# Designing a nanobody against a putative esterase

The target is a putative esterase from the Terrabacteria group, possibly a single domain of it.

Target sequence: MALIRCDFHSEALGMGTAMTVLLPERADSTIGLTGSVPAGDPPMLYLLHGLSDDDTIWPRRTSIERYVAPLGLAVVMPQAGRSFYADEANGNRYWTFLSAELPEVCRSFFRLSQRREDTFVAGLSMGGYGAVKWALRDPGRFAAAASLSGALDVARRRDHPTSPVDPAVWRTAFGDRQVPGSDDDTVALLERAGAGCR

Starting nanobody, numbered sequentially rather than by an antibody scheme: QVQLVESGGGSVQAGGSLRLSCAASGSIFFLMTIGWYRQAPGKQRELVAAIDFLGFPNYADFVKGRFTISRDNAKNTVYLQMNSLKPEDTAVYYCKAMLMLDAKTGKIAEYWGQGTQVTVSS

Co-folded model of the target and the binder:
Amino acid sequence: MALIRCDFHSEALGMGTAMTVLLPERADSTIGLTGSVPAGDPPMLYLLHGLSDDDTIWPRRTSIERYVAPLGLAVVMPQAGRSFYADEANGNRYWTFLSAELPEVCRSFFRLSQRREDTFVAGLSMGGYGAVKWALRDPGRFAAAASLSGALDVARRRDHPTSPVDPAVWRTAFGDRQVPGSDDDTVALLERAGAGCR
Amino acid sequence: QVQLVESGGGSVQAGGSLRLSCAASGSIFFLMTIGWYRQAPGKQRELVAAIDFLGFPNYADFVKGRFTISRDNAKNTVYLQMNSLKPEDTAVYYCKAMLMLDAKTGKIAEYWGQGTQVTVSS
Repeated sequence: MALIRCDFHSEALGMGTAMTVLLPERADSTIGLTGSVPAGDPPMLYLLHGLSDDDTIWPRRTSIERYVAPLGLAVVMPQAGRSFYADEANGNRYWTFLSAELPEVCRSFFRLSQRREDTFVAGLSMGGYGAVKWALRDPGRFAAAASLSGALDVARRRDHPTSPVDPAVWRTAFGDRQVPGSDDDTVALLERAGAGCR
Repeated sequence: QVQLVESGGGSVQAGGSLRLSCAASGSIFFLMTIGWYRQAPGKQRELVAAIDFLGFPNYADFVKGRFTISRDNAKNTVYLQMNSLKPEDTAVYYCKAMLMLDAKTGKIAEYWGQGTQVTVSS
């Protein structure tokens, strides 16, 4: 697979940012990897990092390349700081960056399938929350979403007795917003989606 | 749709080994958490082991150290290597695939195999 560090300007963030990208390629198996190249534009996975990480966690600390190489799957790993993938009340517009800008940037830079059935999102901890939130708020974009480590109930997480969210991090991301019942409450979003499936 | 086919069950003497396979169909298999469950006669179905899409395993306390779960995305297959088998391990073993969110339905999707019999004689 090709491993790409992509540095670019974000209009939504008003600054330079980066992403790590894995693209399918035909590789020689003598290095212990077997690659696959799809006949058309490859399917893609957005892979979202946790609160204490950045986009580099995935190639440095996981086997993501090994797991996706035989699938012919592209992987896009953006940076979102500590934003909870929100338009931060006291910071940057990371939701607008993720949900609107990033897909357009990826379309302009890479040949990726734009079919819903070929588009996926996943993440760990804060990134798992972000992945599920994005899939529920934009159900026409994704075939599936996955969350590792079960960080879905952000509203309850704020004041968790043993691992609360740092008050400064919460204030930057959400400020005085009512997260319970909002579009930032994935538990509420799941309940509404189930009710709307009739 | 995901379809799951278990294989590798059978009869073995105590202390023996078996390798169960769960072959899956479907393009979304790679995002699913895959697990092995077992059900002995007169008992409830219980988790044995599960593996997520990054390959992180989780084991029930009673099988830790004897069984190993692994995943091969090229073959859409999950394996359960069962060593040091005991008569208490006699059960029907079921493969389960779970997707955290199917975006079409907005719900957790679950798929079960038909089960494979494991019999451990003393």

Nothing here is measured; structures and outcomes alike are computed predictions.

## Step 1: T105->G

Q: Is predicted binding gained or reduced with T105->G, in the binder's CDR3?

A: Neither; it is about unchanged. The threonine only grazes the target's helical residues A193 and C197, and glycine stays just as marginal beside A193 and G194. Elsewhere, binder M100 picks up target L152. A side chain so loosely engaged probably has little to lose, and the starting design remains the current lead.

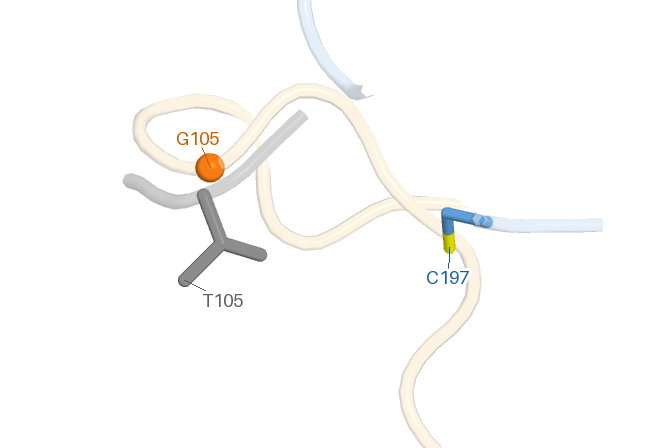
T105->G near target C197, with the old side chain in gray, the new one in orange and the target in blue. Dashes in these pictures mark polar contacts in a single prediction; the text counts only contacts that most of the models share.

## Step 2: K104->A

Q: Does modelled binding survive K104->A, one position earlier in CDR3, intact?

A: Yes, essentially intact. The long lysine lies against R116 in a target loop, whereas alanine only brushes R116 and A143. Binder L54 and M100 gain contacts with target I64 and L152, respectively. Lysine and arginine are both positive, so their contact may be worth little. With no clear gain, the mutation is not kept.

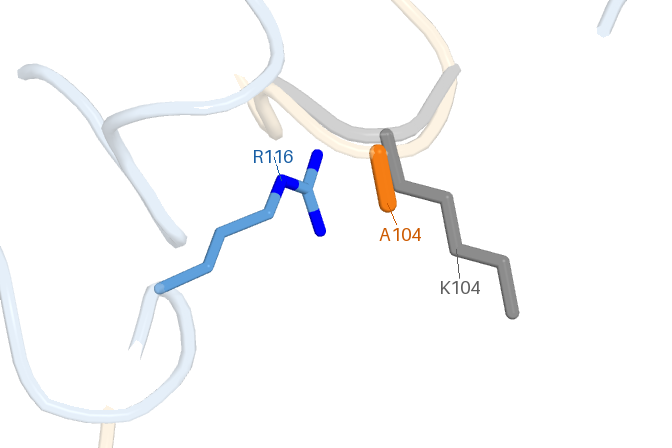
K104->A beside target R116.

## Step 3: G55->A

Q: Is the G55->A variant, altered in CDR2, predicted to bind worse than the current lead?

A: No, they are comparable. Glycine hardly reaches Y67 on a target helix, and alanine's added methyl group settles against it. The new contact is apparently too small to matter, so the current lead keeps its glycine.

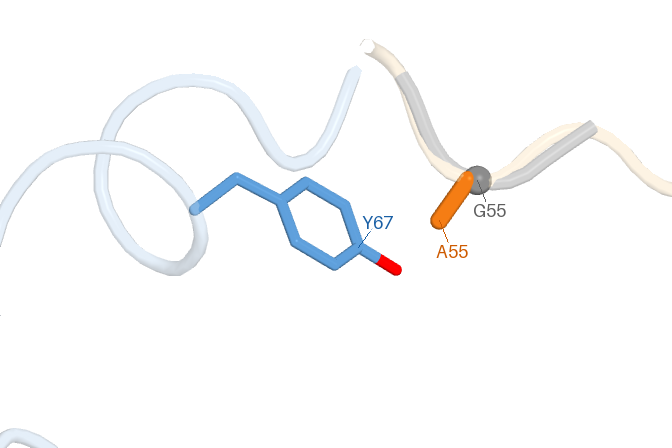
G55->A beside target Y67.

## Step 4: L54->W

Q: Is binding expected to rise or fall with L54->W in CDR2?

A: It is expected to fall. Leucine rests against target W58 and L148. Tryptophan keeps both, adds L47, T62 and I64, and brings a backbone hydrogen bond to Y67. However, the neighboring binder residue F53 loses its contact with target L47. The large ring may fit awkwardly here, however many residues it reaches. Leucine stays.

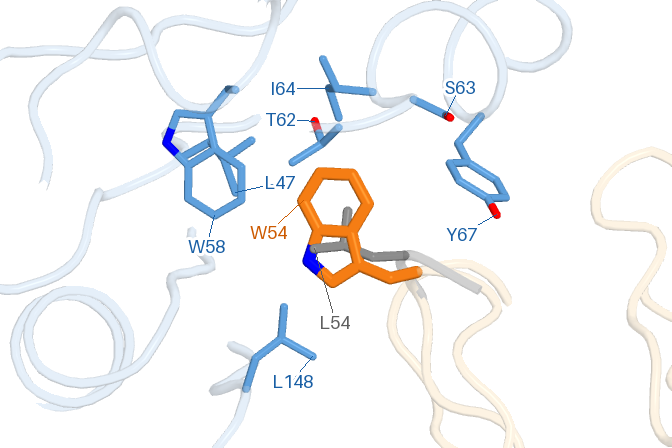
L54->W among target L47, W58, T62, I64, Y67 and L148.

## Step 5: A103->V

Q: Does predicted binding hold up under A103->V in CDR3?

A: Yes, and it improves. Alanine contacts target F142 and shares a backbone-to-backbone hydrogen bond with A143. Valine preserves both while its branched side chain also meets target P139, A143 and A144. Binder M100 gains target L152 too, but that brings no clear benefit in steps 1 and 2, so the likelier cause is valine's fuller nonpolar fit where this target loop joins a strand. The variant becomes the current lead.

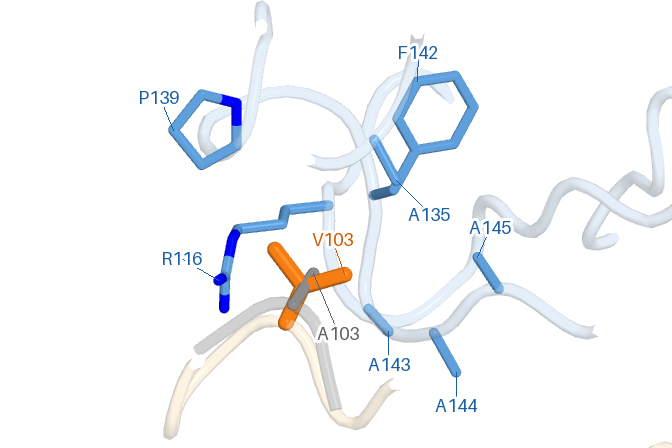
A103->V with target P139, F142, A143, A144 and their neighbors.

## Step 6: F30->V

Q: Is the F30->V variant, altered in CDR1, a worse binder in the model than the current lead?

A: Yes, worse. Phenylalanine spans a hydrophobic patch formed by target L71, L73 and F120, and the shorter valine loses L73. Binder framework residue A74 also parts from target P70, although binder L31 gains target A145. The patch seems to need the reach of the ring, and F30 is retained.

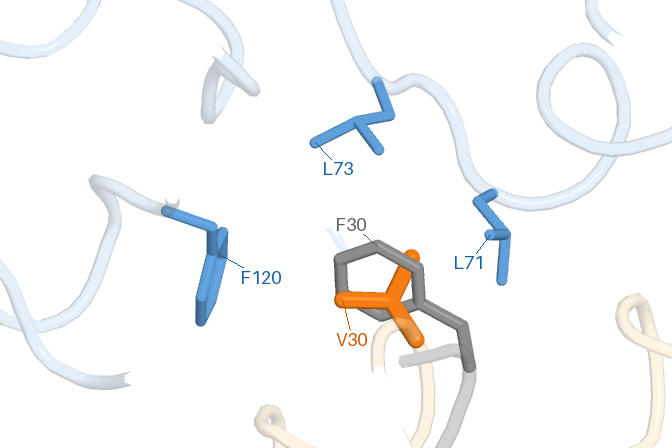
F30->V against target L71, L73 and F120.

## Step 7: I28->L

Q: Is computed binding gained or reduced with I28->L in CDR1?

A: Gained. Isoleucine leans on target F120, while leucine reaches both F120 and A144, each on a strand. The two side chains are equal in size and both hydrophobic, but leucine branches farther from the backbone, a shape that plausibly suits this surface better. The mutation joins A103->V in the current lead.

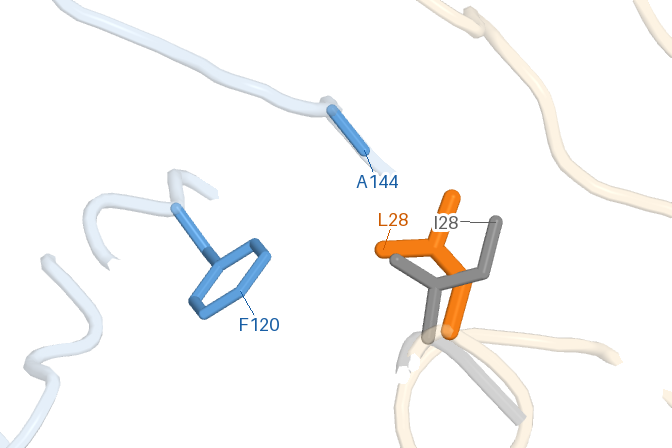
I28->L beside target F120 and A144.

## Step 8: V103->I

Q: Does predicted binding survive V103->I in CDR3 intact?

A: No, it weakens. Isoleucine still touches target P139, F142, A143 and A144, and it extends to R116 and A135, but the backbone hydrogen bond with A143 disappears. One extra carbon may be enough to push the two backbones out of alignment, at a cost the added contacts do not repay. Valine stays.

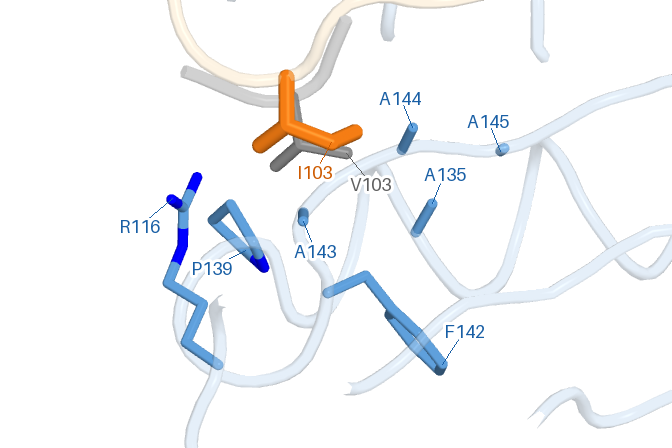
V103->I among target R116, A135, P139, F142, A143 and A144.

## Step 9: L101->W

Q: Is the L101->W variant, altered in CDR3, expected to bind worse than the current lead?

A: Yes, far worse. Leucine sits against target L136, on a helix, and A145, on a strand, and its backbone hydrogen-bonds to that of A145. Tryptophan retains all of this and adds target L190, so the contacts do not explain the large drop. Crowding by the bulky ring is one possibility. The current lead keeps L101.

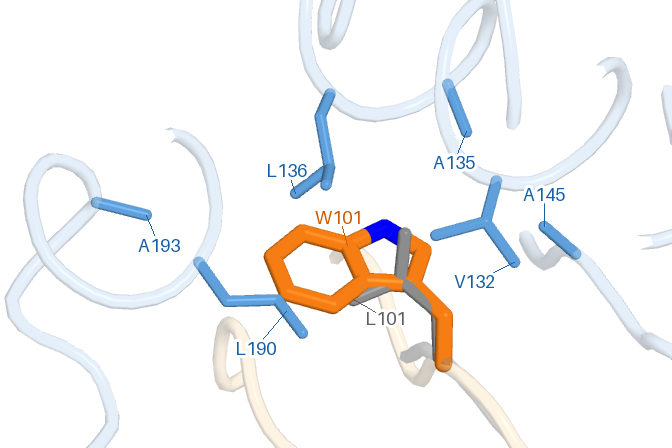
L101->W with target L136, A145, L190 and nearby residues.

## Step 10: L54->Y

Q: Does L54->Y in CDR2 raise or lower modelled binding?

A: It lowers it. In the current lead, leucine contacts target W58, I64 and L148. Tyrosine holds these and adds T62, while binder F56 loses its own contact with T62. As with tryptophan in step 4, an aromatic ring gains a partner that a neighbor gives up, which suggests that leucine's size suits this part of the loop better. The mutation is dropped.

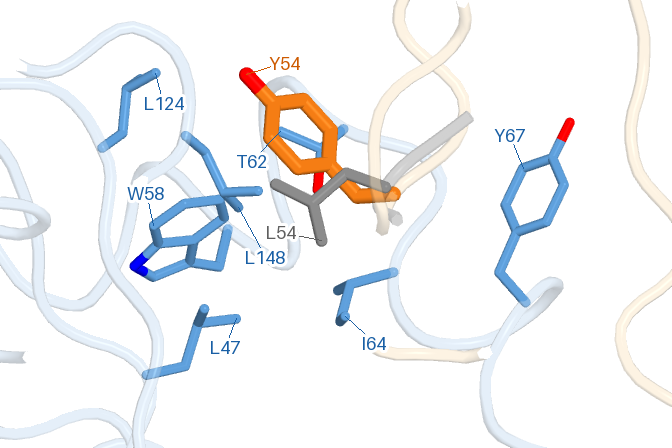
L54->Y with target W58, T62, I64, L148 and surrounding residues.

## Step 11: F30->V

Q: With leucine now at binder position 28, does predicted binding come through F30->V intact?

A: No, it weakens again. Valine keeps target L71 and F120 but falls short of L73, and binder A74 once more leaves target P70. This time binder L28 also loses target F120 and A144. The phenylalanine may help seat the rest of CDR1 as well as covering its own patch, and it stays.

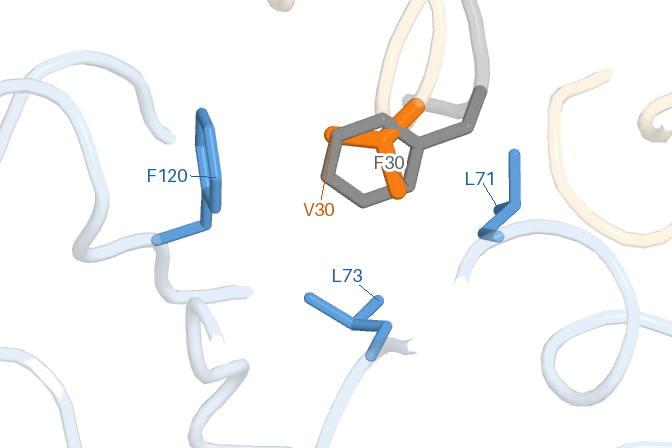
F30->V in the L28-containing binder, with target L71, L73 and F120.

## Step 12: L99->I

Q: Is the L99->I variant, altered in CDR3, computed to bind worse than the current lead?

A: Yes, much worse. Leucine rests on target A144, whereas isoleucine finds no lasting contact with the target. Next door, binder M100 loses target L152. This is the reverse of the swap in step 7, and branching close to the backbone may both shorten the side chain's reach and shift the loop. L99 is retained.

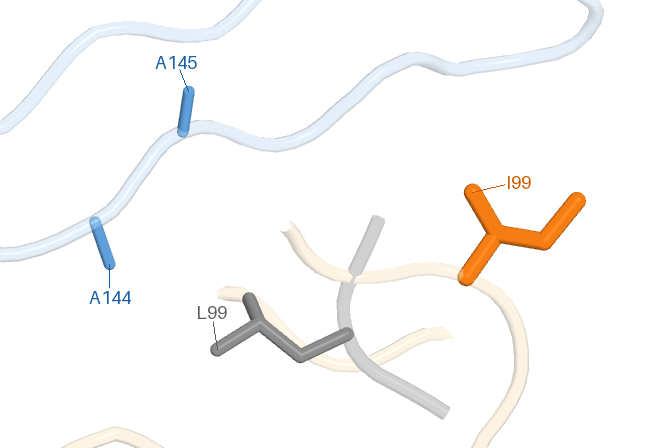
L99->I near target A144 and A145.

## Step 13: F53->G

Q: Is predicted binding gained or reduced with F53->G in CDR2?

A: Greatly reduced. In the current lead, the phenylalanine ring lies on the target's strand residues A122 and L148. Glycine has no side chain and only skims L148, and binder L28 loses target A144 as well. Removing the ring probably leaves a hydrophobic gap and may also loosen the loop. F53 stays.

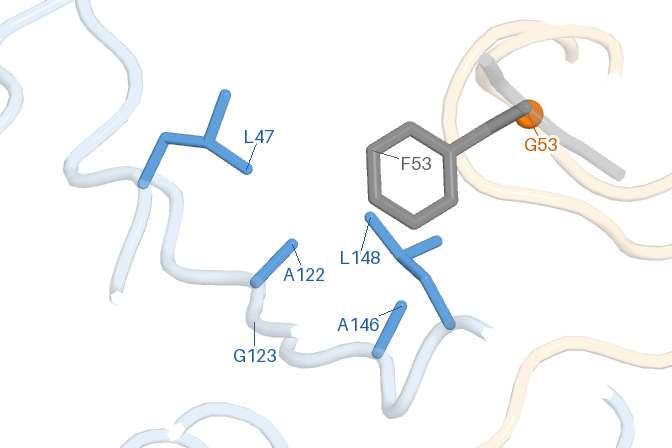
F53->G over target L47, A122, G123, A146 and L148.

## Step 14: M100->G

Q: Does modelled binding survive M100->G in CDR3 intact?

A: No, it weakens. Methionine's flexible, nonpolar chain runs along target A146 and S147 on a strand and out to L152 in a loop. Glycine makes only glancing contact with A145 and A146. The lost coverage is the likely cost, and the current lead keeps M100.

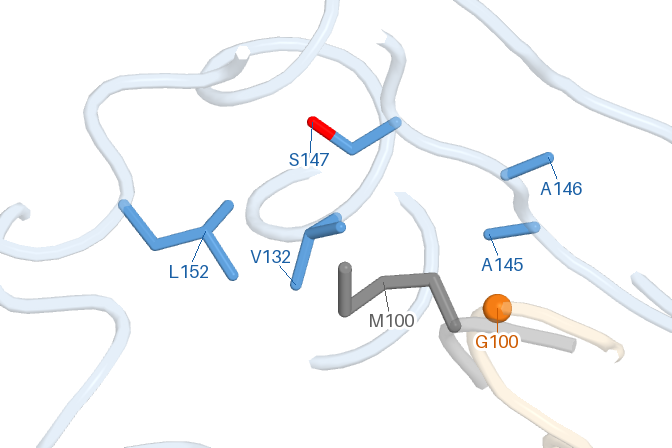
M100->G with target A145, A146, S147 and L152.

## Step 15: F53->Q

Q: Is the F53->Q variant, altered in CDR2, predicted to bind worse than the current lead?

A: Yes, by a wide margin. Glutamine holds target L148 but loses A122. Binder L28, L31 and D52 also lose target A144, A146 and L148, respectively. Together with the glycine result, this suggests that length alone is not enough, since a polar amide is a poor substitute for a flat hydrophobic ring on these strands. The mutation is discarded.

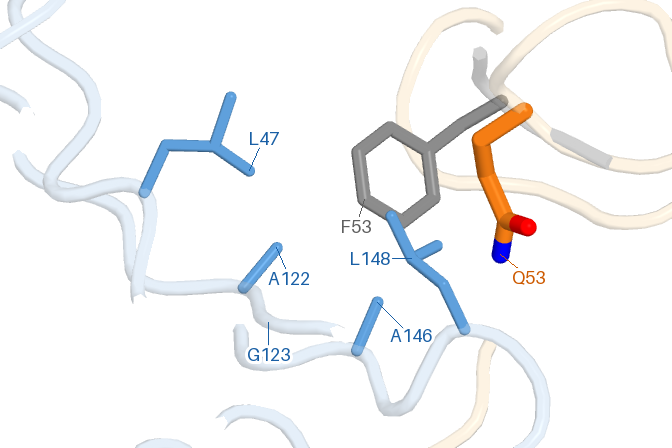
F53->Q over target L47, A122, G123, A146 and L148.

## Step 16: D52->A

Q: Is expected binding gained or reduced with D52->A in CDR2?

A: Gained. Aspartate places a charged side chain against the target's hydrophobic L148, while alanine only just reaches L148 and Y67. Binder F30 and F53 now both lie against target Y67, and F30 adds a backbone hydrogen bond to it. In exchange, binder L28, L54 and F56 lose target A144, L148 and T62, respectively. Removing the charge may spare the cost of burying it and let the loops resettle around Y67. The mutation is carried forward.

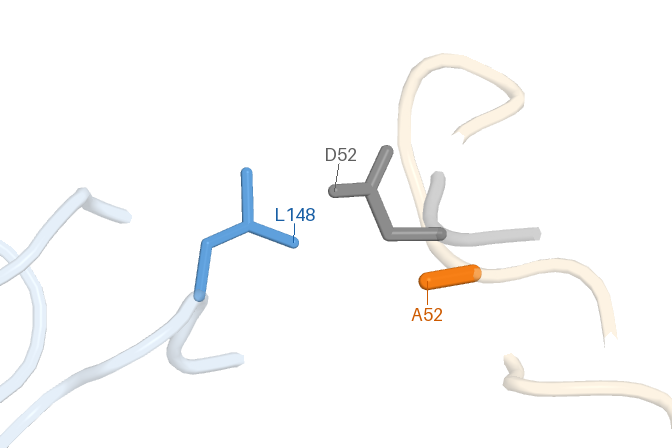
D52->A beside target L148.

## The resulting design

The best design overall combines I28->L/D52->A/A103->V. It is predicted to bind far better than the starting nanobody, and its interface is modelled with confidence.

Final sequence: QVQLVESGGGSVQAGGSLRLSCAASGSLFFLMTIGWYRQAPGKQRELVAAIAFLGFPNYADFVKGRFTISRDNAKNTVYLQMNSLKPEDTAVYYCKAMLMLDVKTGKIAEYWGQGTQVTVSS

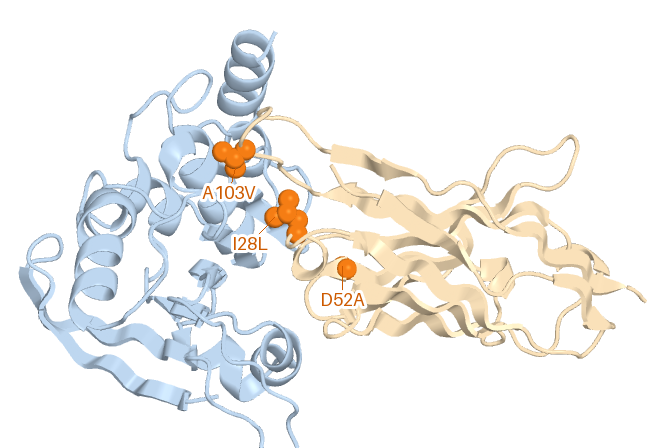
The final complex, with the target in pale blue, the binder in pale orange and the side chains of I28->L/D52->A/A103->V as orange spheres.

## What this target wants from a binder

The predictions favor well-fitted nonpolar side chains in all three binder loops. In CDR1, that means leucine at 28 against target F120 and phenylalanine at 30 across target Y67, L71, L73 and F120. In CDR2, they favor a small, uncharged alanine at 52, a hydrophobic ring at 53 over the target's strands, and leucine at 54 beside target W58 and I64.

In CDR3, they favor leucines at 99 and 101, the long methionine at 100 and valine at 103, with the backbones of 101 and 103 hydrogen-bonded to target A145 and A143. Binder L31, F56 and K107 and framework residues R71, N73 and A74 also meet the target in the final model, but no step tests them. Binder positions 55, 104 and 105 each tolerate the one small residue tried.

The predictions argue against shrinking binder F30, stripping the side chain from F53 or M100, making position 53 polar, putting large aromatics at 54 or tryptophan at 101, and using isoleucine at 99 or 103. Touching more of the target is not enough: the favored side chain fits its site while preserving the backbone hydrogen bonds around it.